# Fitting a minibinder to a YceI-like protein

A surface that mixes greasy side chains with carboxylates poses a chemical problem: a partner must cover the former without stranding the latter away from water or hydrogen bonds. This site on a lipid/polyisoprenoid-binding YceI-like domain-containing protein offered just such a mixture of aromatics and aspartates. All structures and binding effects described here were computed, and none was measured.

Target sequence: MKRLAILLALALPGLAAATDYTVQPASSTLGFSNTFQGESFDGRFDRWTAAISYDAANLATSKFDVEVDLASVKTGDRDRDGALPGADFFDVAKFPKAHFVTTGFRRSGGKVIADGTLTLRGVTKPVSLEVTFKPQAAGATLDVAGTVKRLDFGVGTGDYADTSVIGGDVKVTAHLQLAPK

Starting binder, 66 residues: QKNLPGGWMFRVFLVIIIKKMKKKKIKKEKEAKKFLKKFLKKHPKYNSPLFFFKEKKHLKKFLKKQ

A model of the two together, with the target as the first chain:
Amino acid sequence: MKRLAILLALALPGLAAATDYTVQPASSTLGFSNTFQGESFDGRFDRWTAAISYDAANLATSKFDVEVDLASVKTGDRDRDGALPGADFFDVAKFPKAHFVTTGFRRSGGKVIADGTLTLRGVTKPVSLEVTFKPQAAGATLDVAGTVKRLDFGVGTGDYADTSVIGGDVKVTAHLQLAPK
Amino acid sequence: QKNLPGGWMFRVFLVIIIKKMKKKKIKKEKEAKKFLKKFLKKHPKYNSPLFFFKEKKHLKKFLKKQ
Repeated sequence: MKRLAILLALALPGLAAATDYTVQPASSTLGFSNTFQGESFDGRFDRWTAAISYDAANLATSKFDVEVDLASVKTGDRDRDGALPGADFFDVAKFPKAHFVTTGFRRSGGKVIADGTLTLRGVTKPVSLEVTFKPQAAGATLDVAGTVKRLDFGVGTGDYADTSVIGGDVKVTAHLQLAPK
Repeated sequence: QKNLPGGWMFRVFLVIIIKKMKKKKIKKEKEAKKFLKKFLKKHPKYNSPLFFFKEKKHLKKFLKKQ
């Protein structure tokens, strides 16, 4: 009992605290890429929020919580931008927002992985993101990348389900400029 | 996008229709027209794939490649 208390006293409470960040929206992006008949196209969302806590020394205290206004999609094609919010794809009339929240972080092969859940089109499934966090003089950059299988969420089913026509694997990326809270 | 409804969506539907006709091994013009009529009944606001194949050279060229 006495020797166990000595080990607990060596824990440095200040090193366990997560660092909270404010996202700087003018210099941050959240986007995706997919294919049509093998040709790449890019998209972005112009309206989203992210609550970011990250501590590289103690990943267990870290958390990402992201909401995306799906009607804010822009892909550089007017017809595509009108179609993606529709019932066959995002169905924003019923499901206006996507939501990603982390459940944990891990290190794998020298990389940091954020495990979480994505709710999209009313379907909640696990999604993992590769995390790159770079400290800077006045804050940090956070880059995340992952793959989302659109058909797992019902995005483009029926006649649109042929992934050789519209790609099944959607590459998602975000680049966040962060300031300390 | 100017005068054609569903510019990107038109291209998506055209590709889908071509692949479905190829998968069904449709080789005769009458069969192709019947298939296109049935498919477009399901998607009535997208008659542009039928318009594309109204030019018989396009439909015949596709069927000859089957």

The binder began with its first helix lying across target F36, F89 and Y160, while its second helix and the following loop met target D159. Each round altered the current lead, initially this design, and was compared with it.

## Round 1: K to E at position 20

With K to E at position 20, the variant was expected to equal the current lead in binding. The lysine, in the first helix, had formed a salt bridge with target D159, whereas glutamate made no lasting contact. That ion pair seemed dispensable, and the lead stayed.

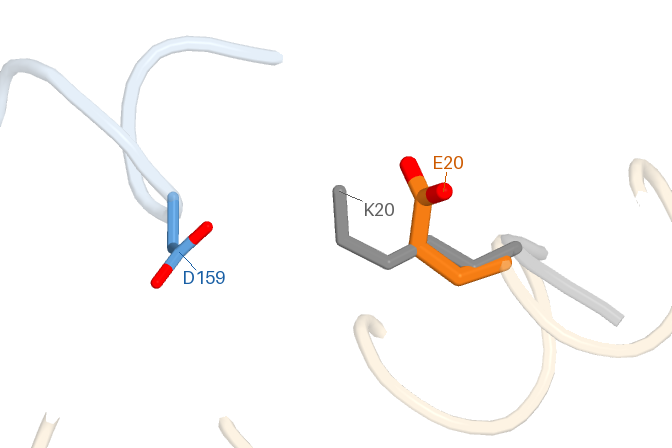
K to E at position 20 near target D159, with the old side chain gray, the new one orange and target residues blue. The close-ups each come from a single predicted structure, whose polar contacts are dashed; the text counts only contacts that most of the models share.

## Round 2: F to Y at position 13

The variant with F to Y at position 13 was predicted to bind about as well. Both rings lay against target Y160, and the new hydroxyl allowed a hydrogen bond to it. That bond may only have repaid the cost of leaving water; phenylalanine was retained.

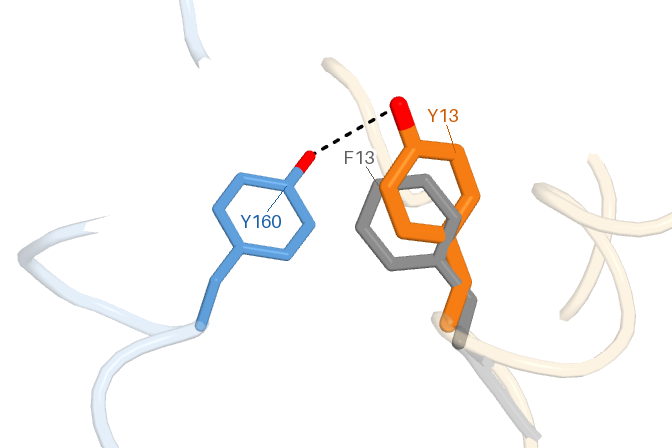
F to Y at position 13, beside target Y160.

## Round 3: V to M at position 15

No effect on affinity was expected from V to M at position 15. Methionine touched the same target residues as valine: F36, Q37 and V165. Binder I16 gained target V165, while binder K19 lost its salt bridge to target D162. The longer side chain was not adopted.

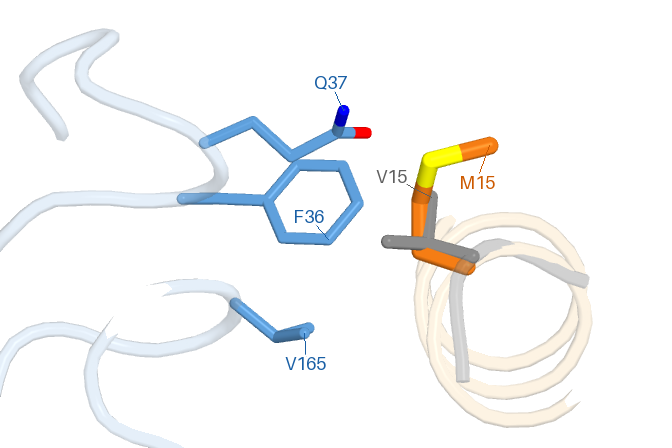
V to M at position 15, with target F36, Q37 and V165.

## Round 4: R to E at position 11

Changing R to E at position 11 tended to leave predicted binding alone. Both side chains rested on target F36, suggesting that their aliphatic stems mattered more than their opposite charges. The lead was unchanged.

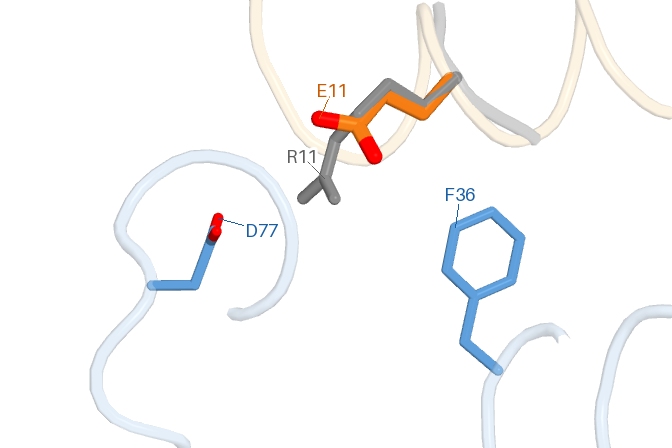
R to E at position 11, with target F36 and D77.

## Round 5: R to Q at position 11, F to H at position 13

Given R to Q at position 11 and F to H at position 13, the variant was expected to surpass the current lead. Glutamine kept the contact with target F36. Histidine preserved the packing against target Y160 and added a hydrogen bond, and binder K45 gained a salt bridge to target D88.

Tyrosine had also bonded to Y160 without benefit, so a hydrogen bond alone was an incomplete explanation. Neither change could be credited separately, and both went into the new lead.

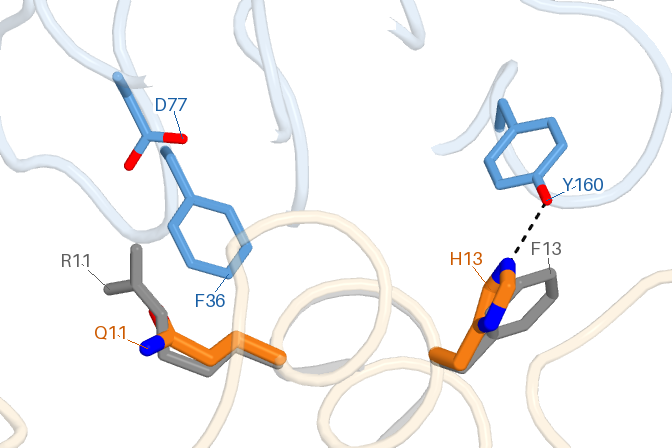
R to Q at position 11 and F to H at position 13, with target F36, D77 and Y160.

## Round 6: K to E at position 38

After K to E at position 38, modelled binding was about the same. Neither residue at this second-helix position held on to the target, and lysine stayed.

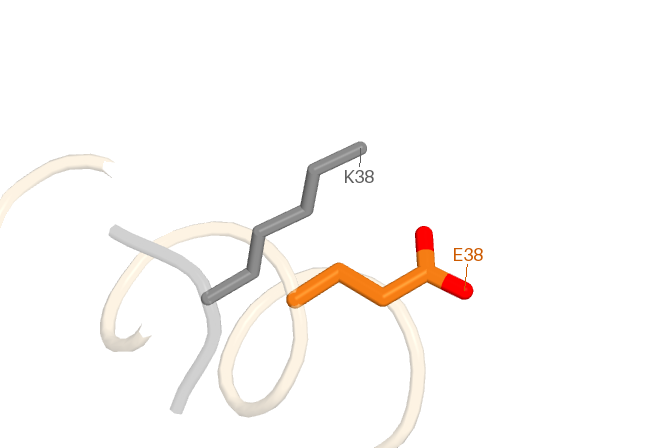
K to E at position 38, with no target residue close enough to draw.

## Round 7: L to V at position 4

The predicted effect of L to V at position 4 was neutral. Leucine, in the N-terminal loop, had only grazed target Q37, so little was lost when valine fell out of reach. The change was dropped.

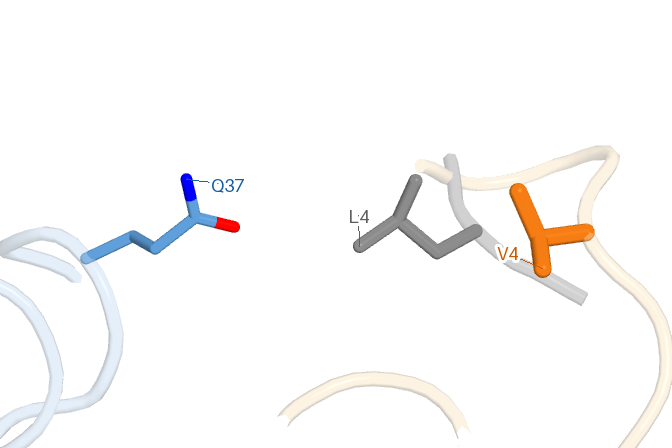
L to V at position 4, near target Q37.

## Round 8: F to T at position 39, Y to F at position 46

Together, F to T at position 39 and Y to F at position 46 left computed binding much as it was. Threonine gave up a faint contact with target D159, while loop residue 46, previously disengaged, now leaned on that aspartate. Binder I16 and K20 both lost hold of it. These exchanges may have cancelled out, and neither change was kept.

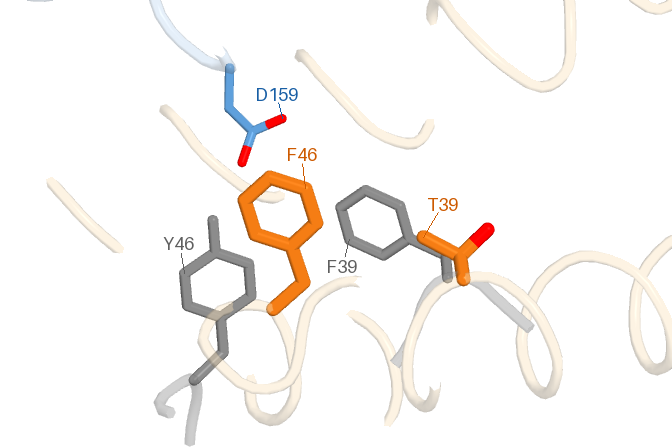
F to T at position 39 and Y to F at position 46 near target D159, with the old binder laid onto the new pose.

## Round 9: Q to M at position 1

With Q to M at position 1, the variant was expected to match the current lead. The terminus merely brushed target Q37 instead of target E39, and glutamine remained.

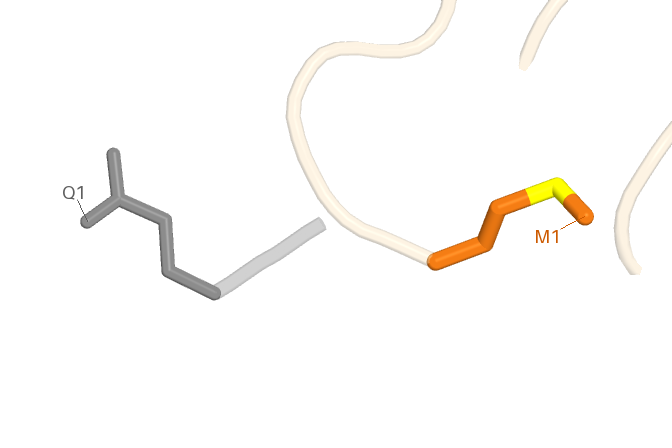
Q to M at position 1, with the old binder laid onto the new pose and no target residue close enough to draw.

## Round 10: H to A at position 13, I to T at position 16

The variant with H to A at position 13 and I to T at position 16 was predicted to bind worse. Alanine lost both the hydrogen bond and the packing with target Y160. Isoleucine had covered target D159, Y160 and V165, but threonine only skimmed D159 and V165.

Binder K19 picked up target V165 but lost its bridge to D162, and binder V15 left target F36. Uncovering Y160 was a plausible cause, although the two changes could not be separated. Both were discarded.

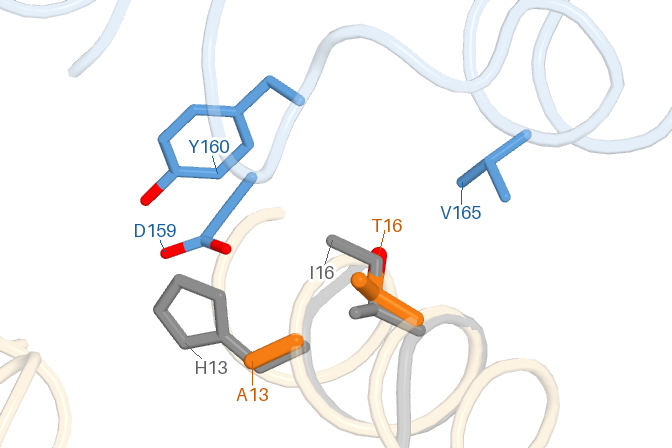
H to A at position 13 and I to T at position 16, with target D159, Y160 and V165.

## Round 11: I to K at position 16

The expected effect of I to K at position 16 was detrimental. Lysine lay against target D159 and hydrogen-bonded to its backbone, but abandoned isoleucine's contacts with target Y160 and V165. Binder K45 replaced K20 in pairing with D159, and binder W8 reached target F89 while V15 lost target F36.

As with threonine, the result suggested that this position needed nonpolar bulk, despite the acid next door. Isoleucine stayed.

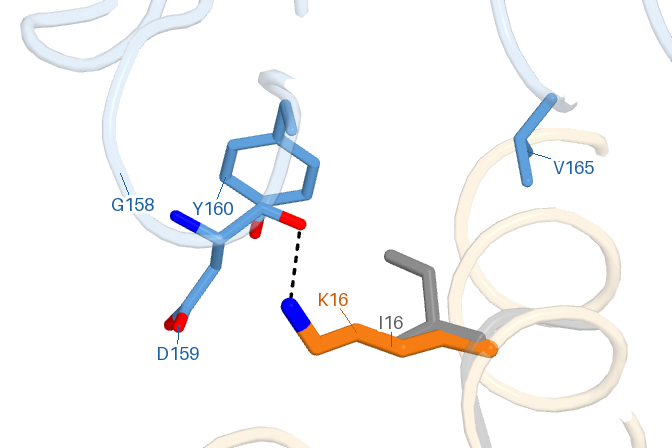
I to K at position 16, with target G158, D159, Y160 and V165.

## Round 12: Q to V at position 11

Changing Q to V at position 11 made little difference to predicted binding. Valine, too, sat on target F36. Binder V15 lost that ring, and binder Y46 gained target D159. Position 11 appeared tolerant, and glutamine was retained.

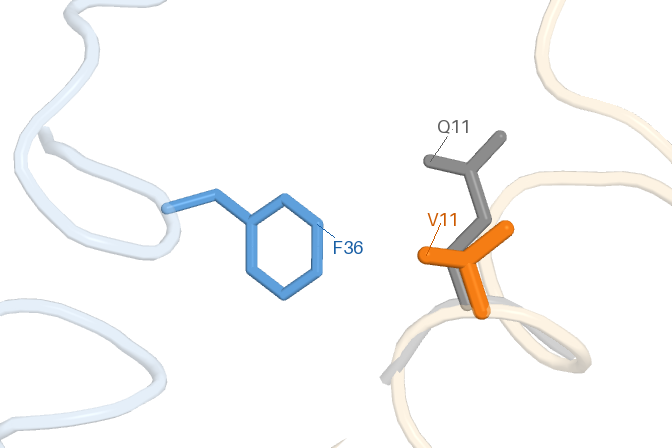
Q to V at position 11, against target F36.

## Round 13: F to L at position 10

Given F to L at position 10, binding was expected to equal that of the current lead. The ring had scarcely reached target D79, and leucine made no persistent contact. The lead stood.

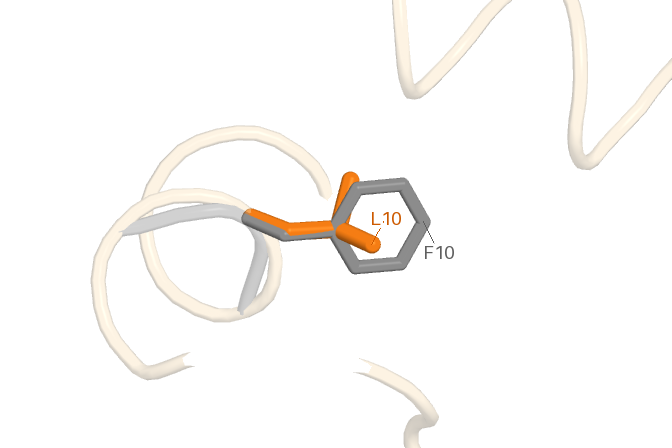
F to L at position 10, with no target residue close enough to draw.

## Round 14: G to Y at position 7, M to F at position 9

Modelled binding was worse with G to Y at position 7 and M to F at position 9. Loop residue 7 only grazed target D79 in either form. Phenylalanine kept methionine's backbone hydrogen bond to D79 and its contacts with target A83, F89 and Y160, but no longer packed against D79. Binder W8 lost target F36, while K19 gained target V165.

A rigid ring may have fitted less well than flexible methionine, or losing glycine may have strained the start of the helix. Neither change was carried forward.

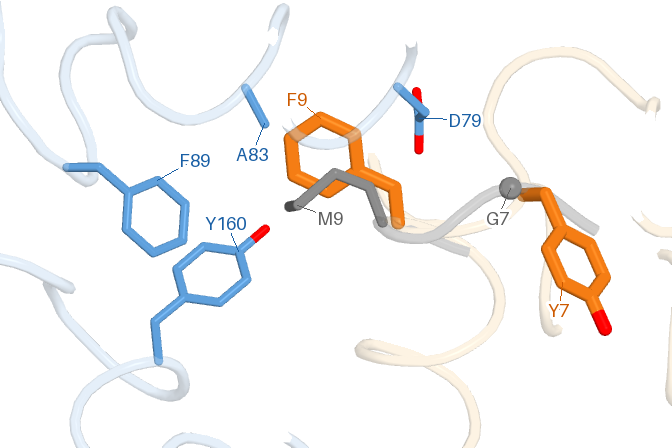
G to Y at position 7 and M to F at position 9, with target D79, A83, F89 and Y160.

## Round 15: I to R at position 18

The computed effect of I to R at position 18 was beneficial. Neither side chain at this first-helix position engaged the target. Elsewhere, binder F39 and K42 gained packing and a salt bridge, respectively, with target D159, and binder K19 reached target V165. Binder I16 lost D159, and K45 lost target D88.

The benefit was presumably indirect, perhaps from a resettling of the helices or added positive charge near an acidic surface. This became the current lead.

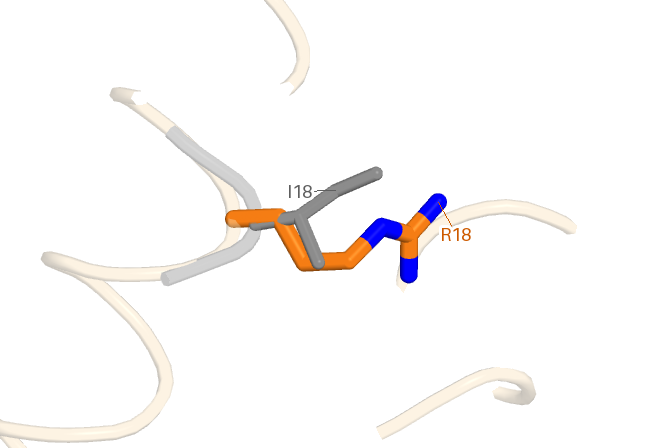
I to R at position 18, with no target residue close enough to draw.

## Round 16: Q to K at position 1, W to N at position 8

Combining Q to K at position 1 with W to N at position 8 worsened predicted binding. Residue 1 lost only a glancing touch on target G76. Tryptophan, however, had spanned target F36, F41, R80 and I166, with a backbone hydrogen bond to D79; asparagine just brushed target D77.

The binder shifted, bringing its L4 onto target D77 and its G6 and G7 into backbone hydrogen bonds with target R80. Binder M9 lost its bond to target D79, and F39 and K42 let go of target D159. Removing the indole was the likelier cause, though it was not tested alone. The pair was set aside.

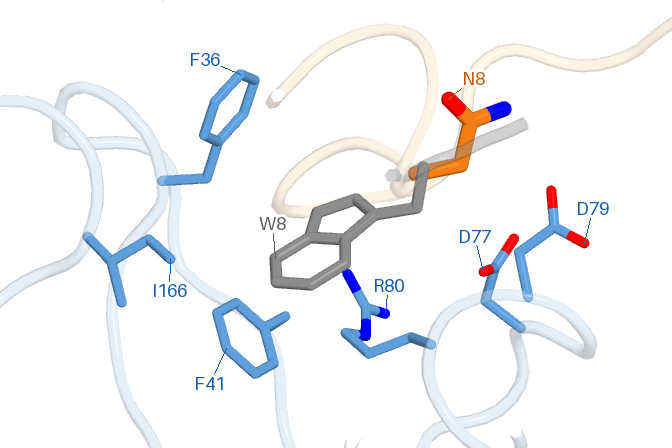
W to N at position 8, with target F36, F41, D77, D79, R80 and I166.

## Round 17: E to Y at position 55

With E to Y at position 55, the variant was expected to outdo the current lead. This third-helix position made no stable target contact before or after, and the only difference was that binder K19 left target V165. The contacts did not explain the gain. The variant became the current lead.

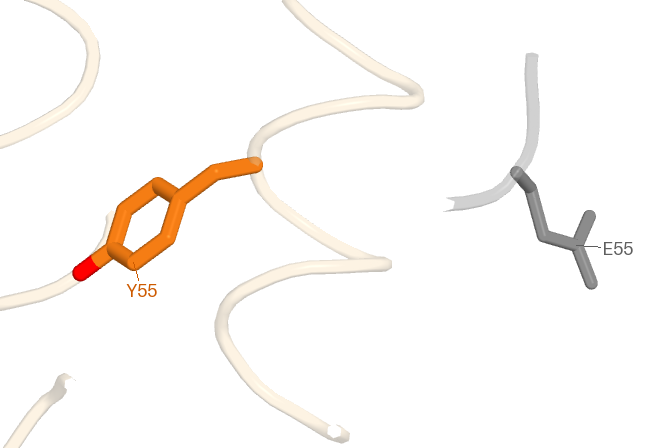
E to Y at position 55, with the old binder laid onto the new pose and no target residue close enough to draw.

## Round 18: V to A at position 15

The variant with V to A at position 15 was predicted to bind about the same. Alanine kept target Q37 and V165 but no longer reached F36, and binder K19 gained packing against target D162. As with methionine, size seemed to matter little here, and valine stayed.

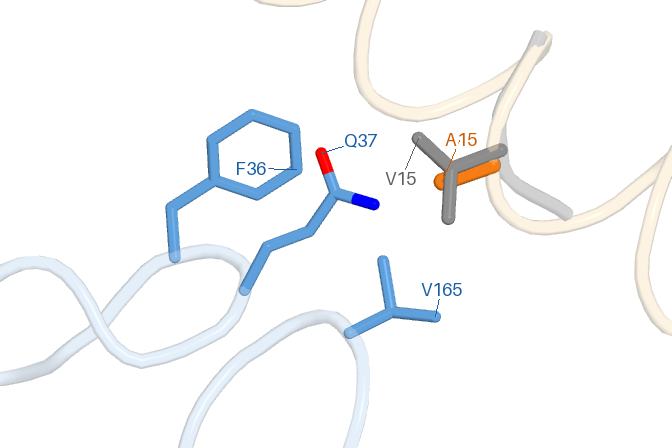
V to A at position 15, with target F36, Q37 and V165.

## The resulting design

The best design came from round 17 and carried R to Q at position 11, F to H at position 13, I to R at position 18 and E to Y at position 55. It was predicted to bind far better than the start, with a confidently modelled interface.

Final binder: QKNLPGGWMFQVHLVIIRKKMKKKKIKKEKEAKKFLKKFLKKHPKYNSPLFFFKYKKHLKKFLKKQ

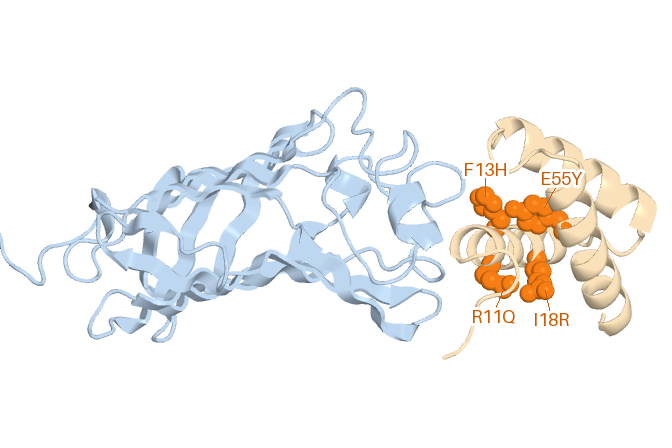
The final complex, with the target pale blue, the binder pale orange and side chains that differ from the start as orange spheres.

## What the target wanted

The predictions favored a first helix with a largely nonpolar face: a large aromatic at position 8 against target F36, F41, R80 and I166, flexible methionine at 9 against target A83, F89 and Y160, and aliphatic bulk at 16 over target Y160 and V165. Binder V12, never varied, lay between target F36 and Y160. Position 13 suited a ring against Y160, with histidine favored in the company of Q11. Positions 11 and 15 were permissive.

At the acidic rim, binder K19 paired with target D162 and hydrogen-bonded to S164, while binder K20, F39, K42 and H43 surrounded target D159. Individual salt bridges there appeared expendable. Outside the interface, the predictions favored R18 and Y55, for uncertain reasons.

The clearest thing to avoid was trading the packing at position 16 for a charge. On the evidence of paired changes, the predictions also argued against shrinking residues 8, 13 and 16, or placing rings at both 7 and 9.